User: The target is UPF0102 protein Kalk_17355, from Gammaproteobacteria.

Target sequence: MNSTTGKPLTARKQAGNQAEELAKEYLARHGLGFCESNFQCKTGEIDLIMKDGEMLVFVEVRYRAETRHGSPLDTVTPSKQRKLIRTASYFLQQHFGDRWPPCRFDVVGISGELDNQPQVQWVPSAFY

Starting minibinder sequence: MREITKKEIKEALIDAAVALNADPGNEDAVLKREMGKHENPFVKLLLVPLKDEYRASDANTEAEARELAREFFREQVDQ

Advisor: All structures and binding outcomes here are computer predictions, not measurements.

User: Would valine in place of the binder's Met1, with isoleucine in place of Lys44, make a stronger or weaker candidate?

Advisor: Much weaker, the predictions suggest. Met1 originally rests on the target's Met55 and Pro102, while Lys44 grazes its Tyr128. The mutant has no reliable pose, and neither change can be blamed alone. The starting design remains the incumbent, the best so far.

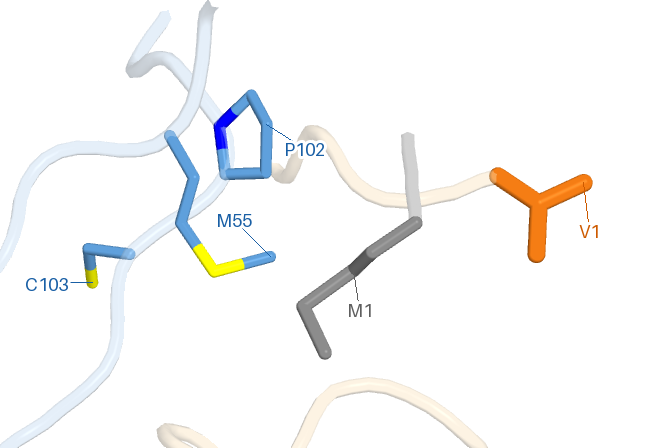
Valine in place of Met1, overlaid on the earlier pose near Met55, Pro102 and Cys103, with the old side chain gray, the new orange and target residues blue. Only one of the repeated predictions is pictured each time, with dashes for its possible hydrogen bonds; the text goes by what most predictions agree on, which may be fewer bonds.

User: Is the mutant with lysine in place of Ile9 predicted to bind more strongly than the incumbent?

Advisor: No, far more weakly. Ile9, in the binder's first helix, lies against the target's Trp100. With lysine, no dependable pose emerges, perhaps because a charged group suits this hydrophobic contact poorly.

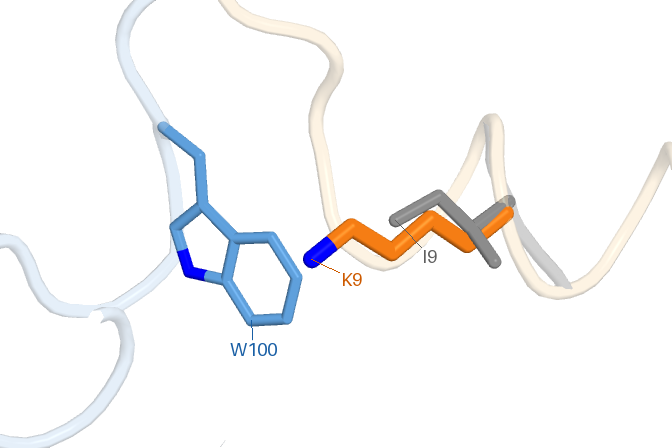
Lysine in place of Ile9, overlaid on the earlier pose beside the target's Trp100.

User: With tryptophan in place of Leu46 and asparagine in place of Gln79, does predicted binding go down?

Advisor: No, it goes up, and this mutant becomes the incumbent. Trp46, in the third helix, keeps leucine's contact with the target's Ile85. Asn79 gives up a hydrogen bond to the target's Arg86 backbone and only brushes Thr43 and Tyr90. Elsewhere, the binder's Phe42 gains a backbone hydrogen bond with the target's Cys103. A better overall fit may explain the gain, but the two changes share the credit.

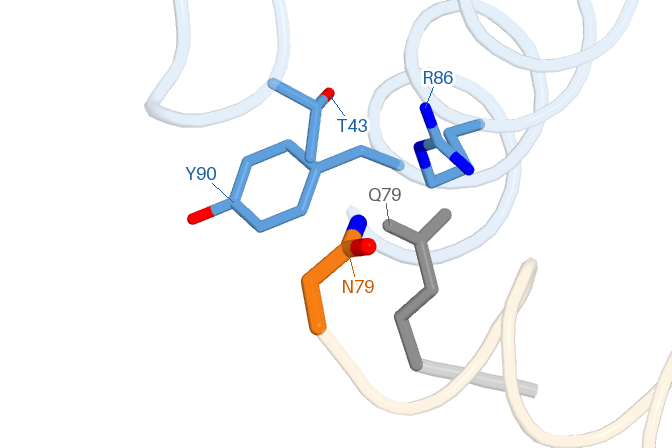
Asparagine in place of Gln79 near the target's Thr43, Arg86 and Tyr90, with the old binder overlaid on the new pose.

User: Does tyrosine in place of Phe42 sacrifice predicted binding strength?

Advisor: Yes, a great deal. Phe42, in the third helix, nestles among the target's Ala88, Leu92, Trp100, Cys103 and Phe105. Tyrosine leaves the pose uncertain, suggesting that this hydrophobic pocket cannot accommodate an extra hydroxyl.

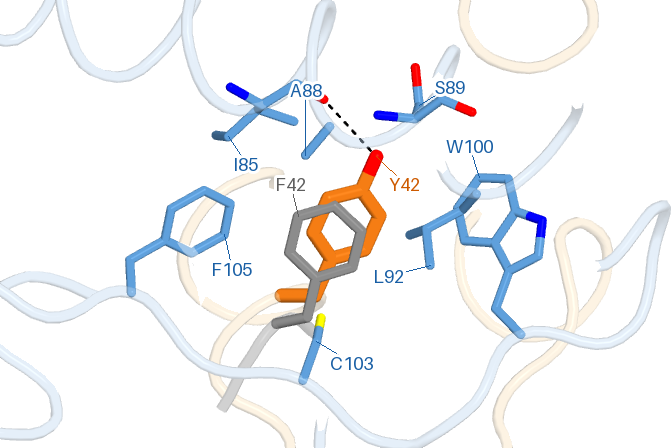
Tyrosine in place of Phe42 among target residues including Leu92, Trp100 and Phe105.

User: Would serine in place of Ile9 give a stronger or weaker candidate?

Advisor: Far weaker, as modelled. Isoleucine's contact with the target's Trp100 again gives way to an unresolved pose. Since both lysine and serine fare badly, the position probably needs hydrophobic bulk, for binding or for the binder's own fold.

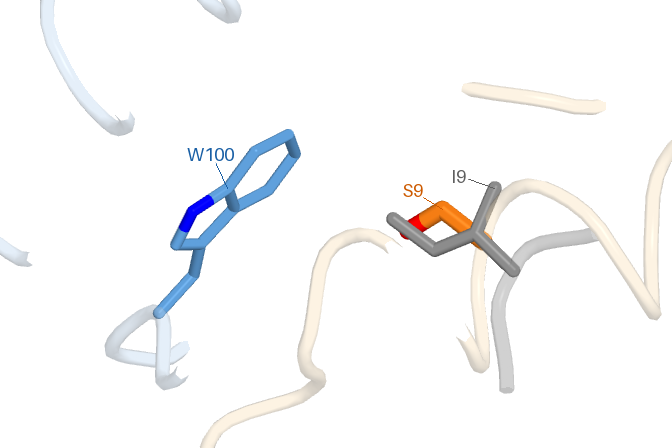
Serine in place of Ile9, overlaid on the earlier pose beside the target's Trp100.

User: With aspartate in place of Asn40 and histidine in place of Asp52, is binding expected to beat the incumbent's?

Advisor: No, it is weaker. Loop residue Asn40 leans on the target's Pro102, whereas aspartate only skims Pro102 and Cys103. Position 52 touches the target's Pro78 either way. Charge beside a nonpolar patch may be costly, though the changes cannot be separated.

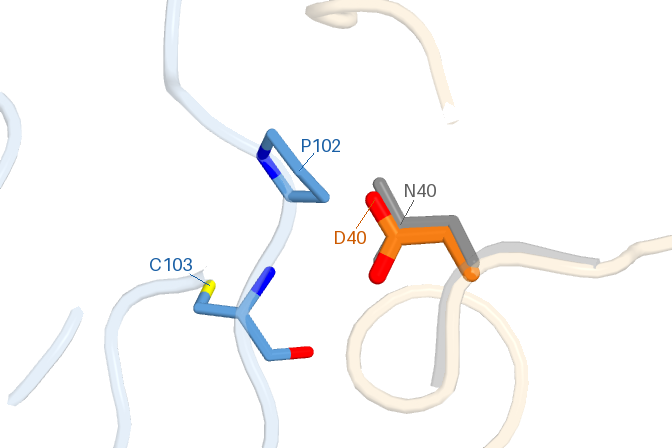
Aspartate in place of Asn40 near the target's Pro102 and Cys103.

User: Does computed binding fall with glutamine in place of Phe42?

Advisor: Yes, steeply. Of phenylalanine's pocket contacts, glutamine keeps only the target's Cys103, and the backbone hydrogen bond disappears. A polar amide seems a poor substitute for the ring.

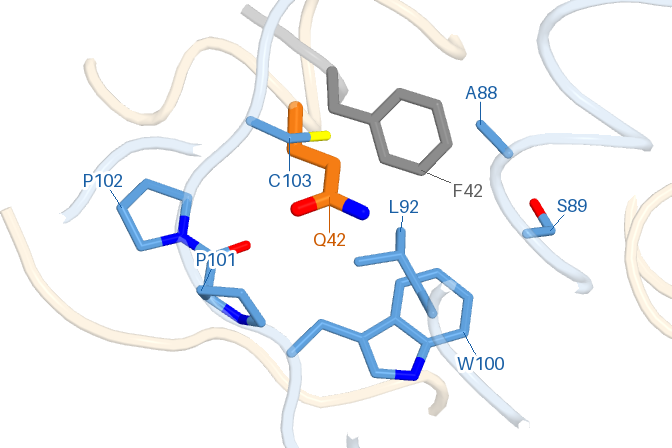
Glutamine in place of Phe42, with target residues including Leu92, Trp100 and Cys103.

User: Does isoleucine in place of Phe42 cost predicted strength?

Advisor: Yes, heavily. Isoleucine still reaches the target's Trp100, Cys103 and Phe105, but loses Ala88, Leu92 and the backbone hydrogen bond. Hydrophobicity alone appears insufficient, so phenylalanine's shape and reach probably matter too.

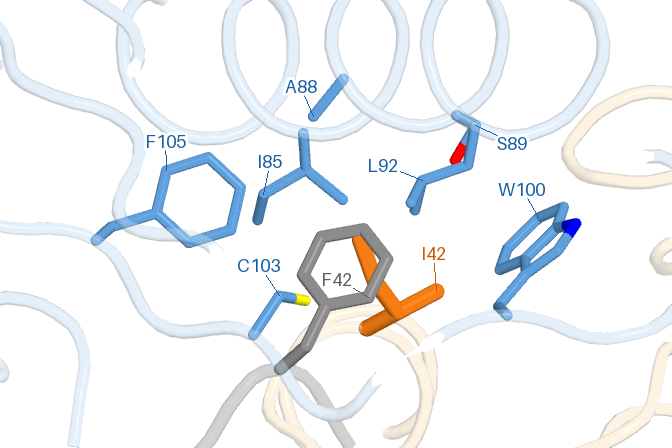
Isoleucine in place of Phe42 amid target residues including Ala88, Leu92, Trp100 and Phe105.

User: Would glutamine in place of Leu45 make a stronger or weaker candidate?

Advisor: Neither; it is predicted to be about equivalent, so the incumbent stays. Leu45, in the third helix, touches the target's Ile85, Phe105 and Phe127. Glutamine keeps Ile85, meets Tyr128, and hydrogen bonds to Gln81 and the Tyr128 backbone. Those bonds may offset the lost aromatic contacts.

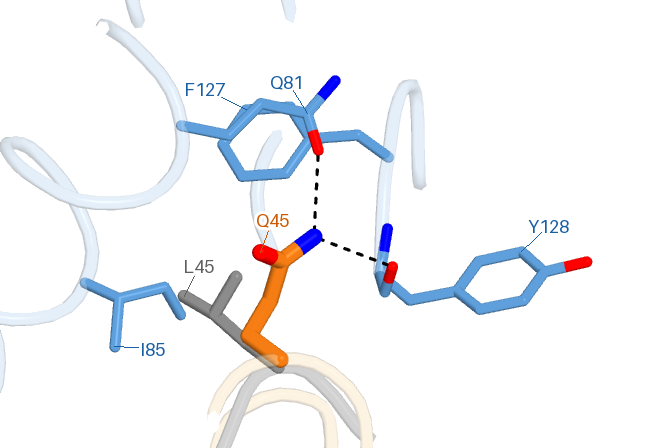
Glutamine in place of Leu45 near the target's Gln81, Ile85, Phe127 and Tyr128, with the old binder overlaid on the new pose.

User: Is the mutant with tyrosine in place of Val77 a stronger binder in the predictions?

Advisor: No, much weaker. Val77, in the fourth helix, hydrogen bonds through its backbone to the target's Gln93. Tyrosine contacts Trp100 instead, and the binder's Lys6 stops nestling against Gln93. The larger ring may push the partners out of alignment.

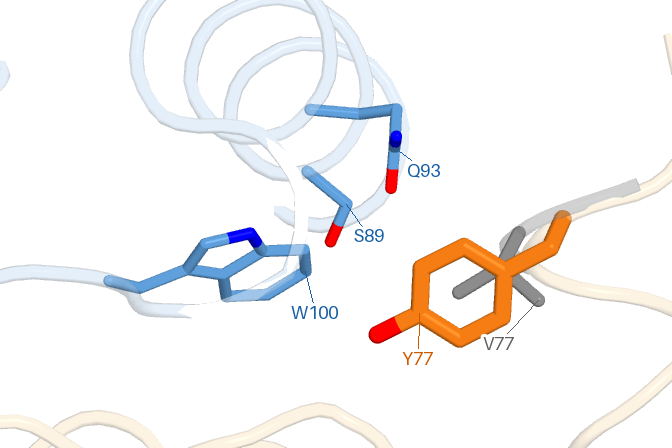
Tyrosine in place of Val77 near the target's Ser89, Gln93 and Trp100.

User: With methionine in place of Gln76, does modelled binding drop?

Advisor: No, it stays about level, and the change is not kept. Gln76, also in the fourth helix, lies against the target's Ile85 and Arg86, hydrogen bonding to the latter. Methionine loses that bond but touches both residues plus Arg82, so the bond seems replaceable.

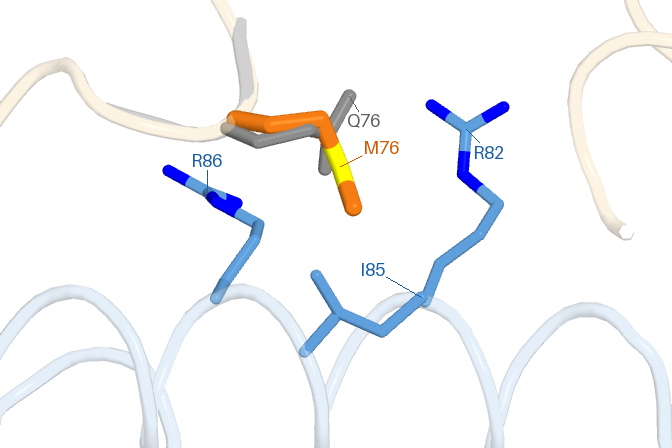
Methionine in place of Gln76 beside the target's Arg82, Ile85 and Arg86.

User: Does tryptophan in place of Glu3 sacrifice expected strength?

Advisor: No, strength improves, making this the new incumbent. Glu3, in the binder's opening loop, touches just the target's Trp100. Tryptophan spreads across Phe96, Arg99, Trp100 and Pro101 and hydrogen bonds to Glu54. Its broad ring and NH donor seem well matched to this patch.

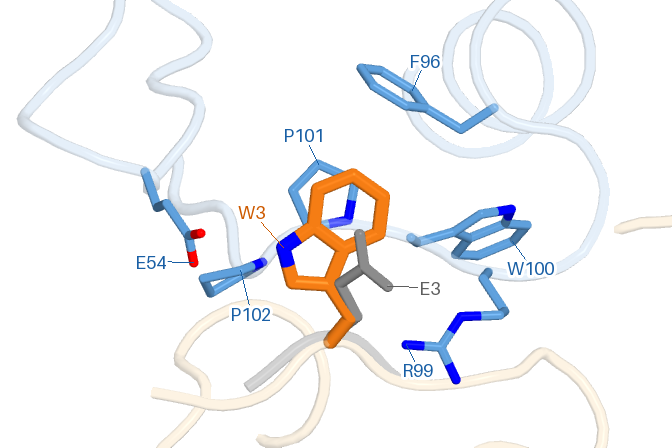
Tryptophan in place of Glu3 with the target's Glu54, Phe96 and Arg99 through Pro102.

User: Would isoleucine in place of Arg2 give a stronger or weaker candidate?

Advisor: Weaker, by prediction. Both side chains make only glancing contact with the target's Pro102, so the contacts don't explain the decline.

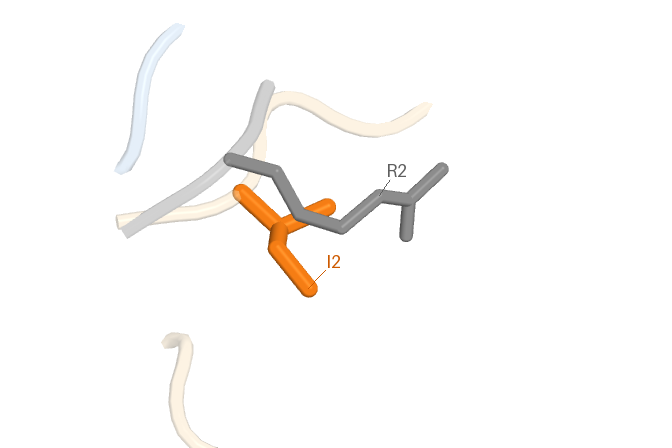
Isoleucine in place of Arg2, with no target residue near enough to draw.

User: With arginine in place of Asn40 and asparagine in place of Leu45, is predicted binding stronger than the incumbent's?

Advisor: No, far weaker. Arg40 loses asparagine's hold on the target's Pro102 and finds no lasting partner. Asn45 keeps leucine's contacts and adds Tyr128, but lacks the hydrogen bonds glutamine makes there. Either change could be responsible.

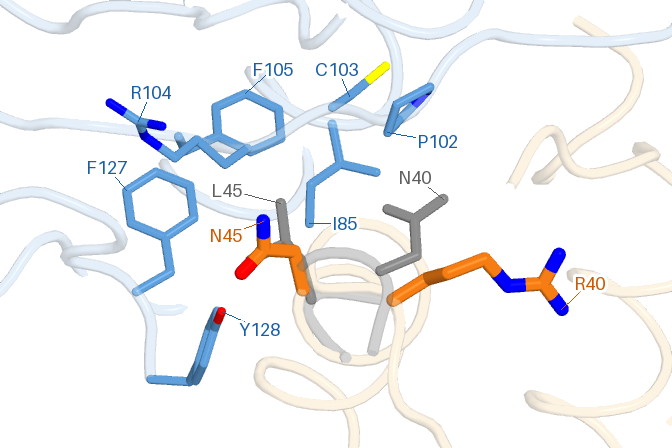
Arginine in place of Asn40 and asparagine in place of Leu45, near target residues including Ile85, Pro102, Phe105 and Phe127.

User: With proline in place of Met35 and threonine in place of Leu45, does computed binding decline?

Advisor: Yes, sharply. Met35, in the second helix, touches the target's Tyr128; proline loses that contact and may distort the helix. The shorter threonine retains Ile85 but misses Phe105 and Phe127. Both could contribute.

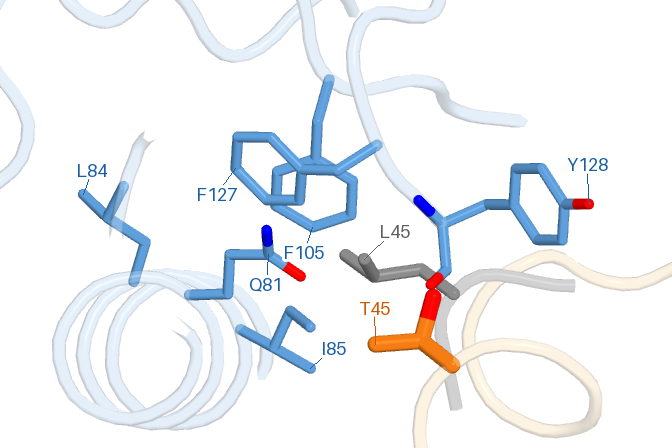
Threonine in place of Leu45 near target residues including Ile85, Phe105 and Phe127.

User: Do leucine in place of Lys44 and arginine in place of Gln76 cost predicted strength?

Advisor: Yes, a lot. Position 44 contacts the target's Tyr128 either way, but Arg76 loses glutamine's contacts with Arg82, Ile85 and Arg86, including the hydrogen bond. Repulsion from those target arginines is plausible, although this pair doesn't isolate it.

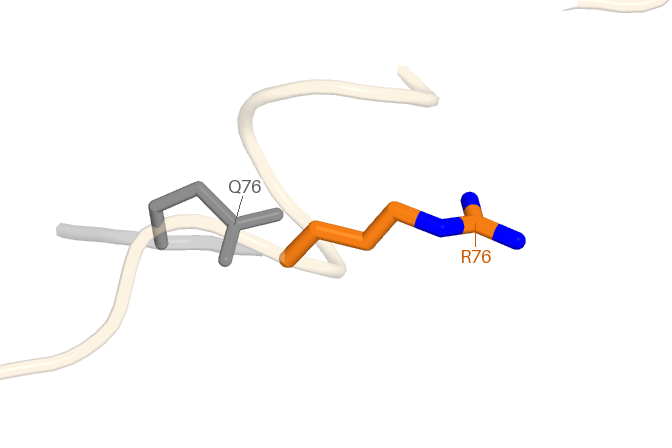
Arginine in place of Gln76, with the old binder overlaid on the new pose and no target residue near enough to draw.

User: Would histidine in place of Pro49 make a stronger or weaker candidate?

Advisor: Stronger, the predictions indicate, and it becomes the incumbent. Pro49, in the third helix, touches only the target's Ile85. Histidine also reaches Pro78, Gln81 and Arg82, hydrogen bonding to the last two. Its polar ring seems to suit this partly polar helix face.

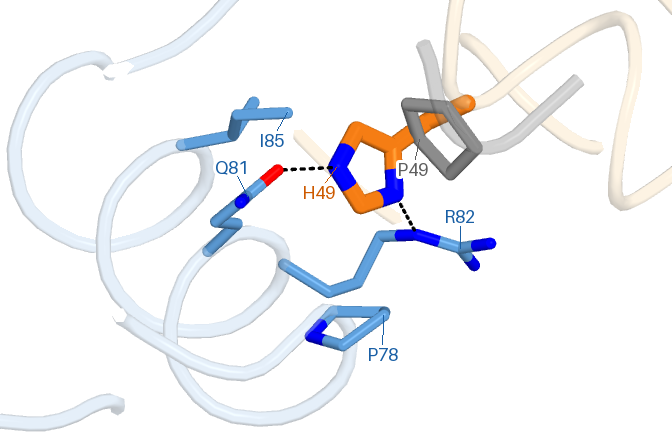
Histidine in place of Pro49 against the target's Pro78, Gln81, Arg82 and Ile85.

User: With leucine in place of Met1 and valine in place of Ile4, is the mutant expected to bind more strongly?

Advisor: No, about equally, so the incumbent stands. Leu1 keeps methionine's contacts with the target's Met55 and Pro102. Position 4 retains its hydrogen bond to the target's Trp100, which joins the two backbones and so probably depends little on the side chain.

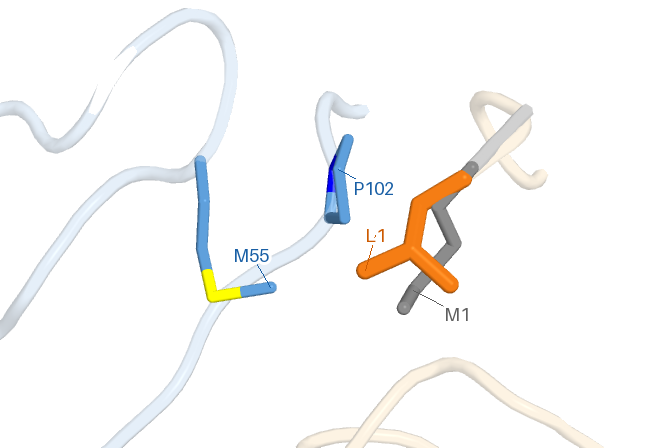
Leucine in place of Met1 beside the target's Met55 and Pro102.

User: Which design is best overall?

Advisor: The one carrying Trp3, Trp46, His49 and Asn79. It has a confidently modelled interface and is predicted to bind far better than the start.

Final sequence: MRWITKKEIKEALIDAAVALNADPGNEDAVLKREMGKHENPFVKLWLVHLKDEYRASDANTEAEARELAREFFREQVDN

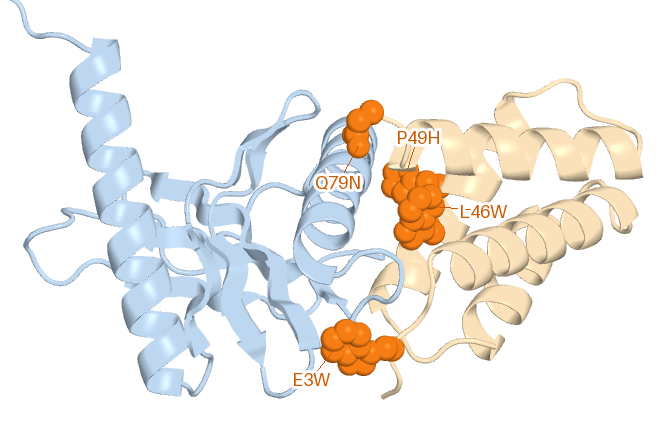
The final complex, with the target pale blue, the binder pale orange and side chains that differ from the start as orange spheres.

User: What does this target want from a binder?

Advisor: The predictions favor a hydrophobic center, with the binder's Phe42 in the pocket lined by the target's Leu92, Trp100 and Phe105, and Ile9 against Trp100. Around it, they favor a broad, hydrogen-bonding ring at binder position 3, near the target's Glu54 and Phe96, and a polar ring at 49, facing Gln81 and Arg82. Trp46 and Asn79 are supported only as a pair. Position 45 accepts leucine or glutamine, and 76 accepts glutamine or methionine.

They disfavor tyrosine, glutamine or isoleucine at 42, polar residues at 9, a bulky ring at 77 and isoleucine at 2. More tentatively, because the evidence comes from paired changes, they argue against charge at 40, short polar side chains at 45, proline at 35 and arginine at 76.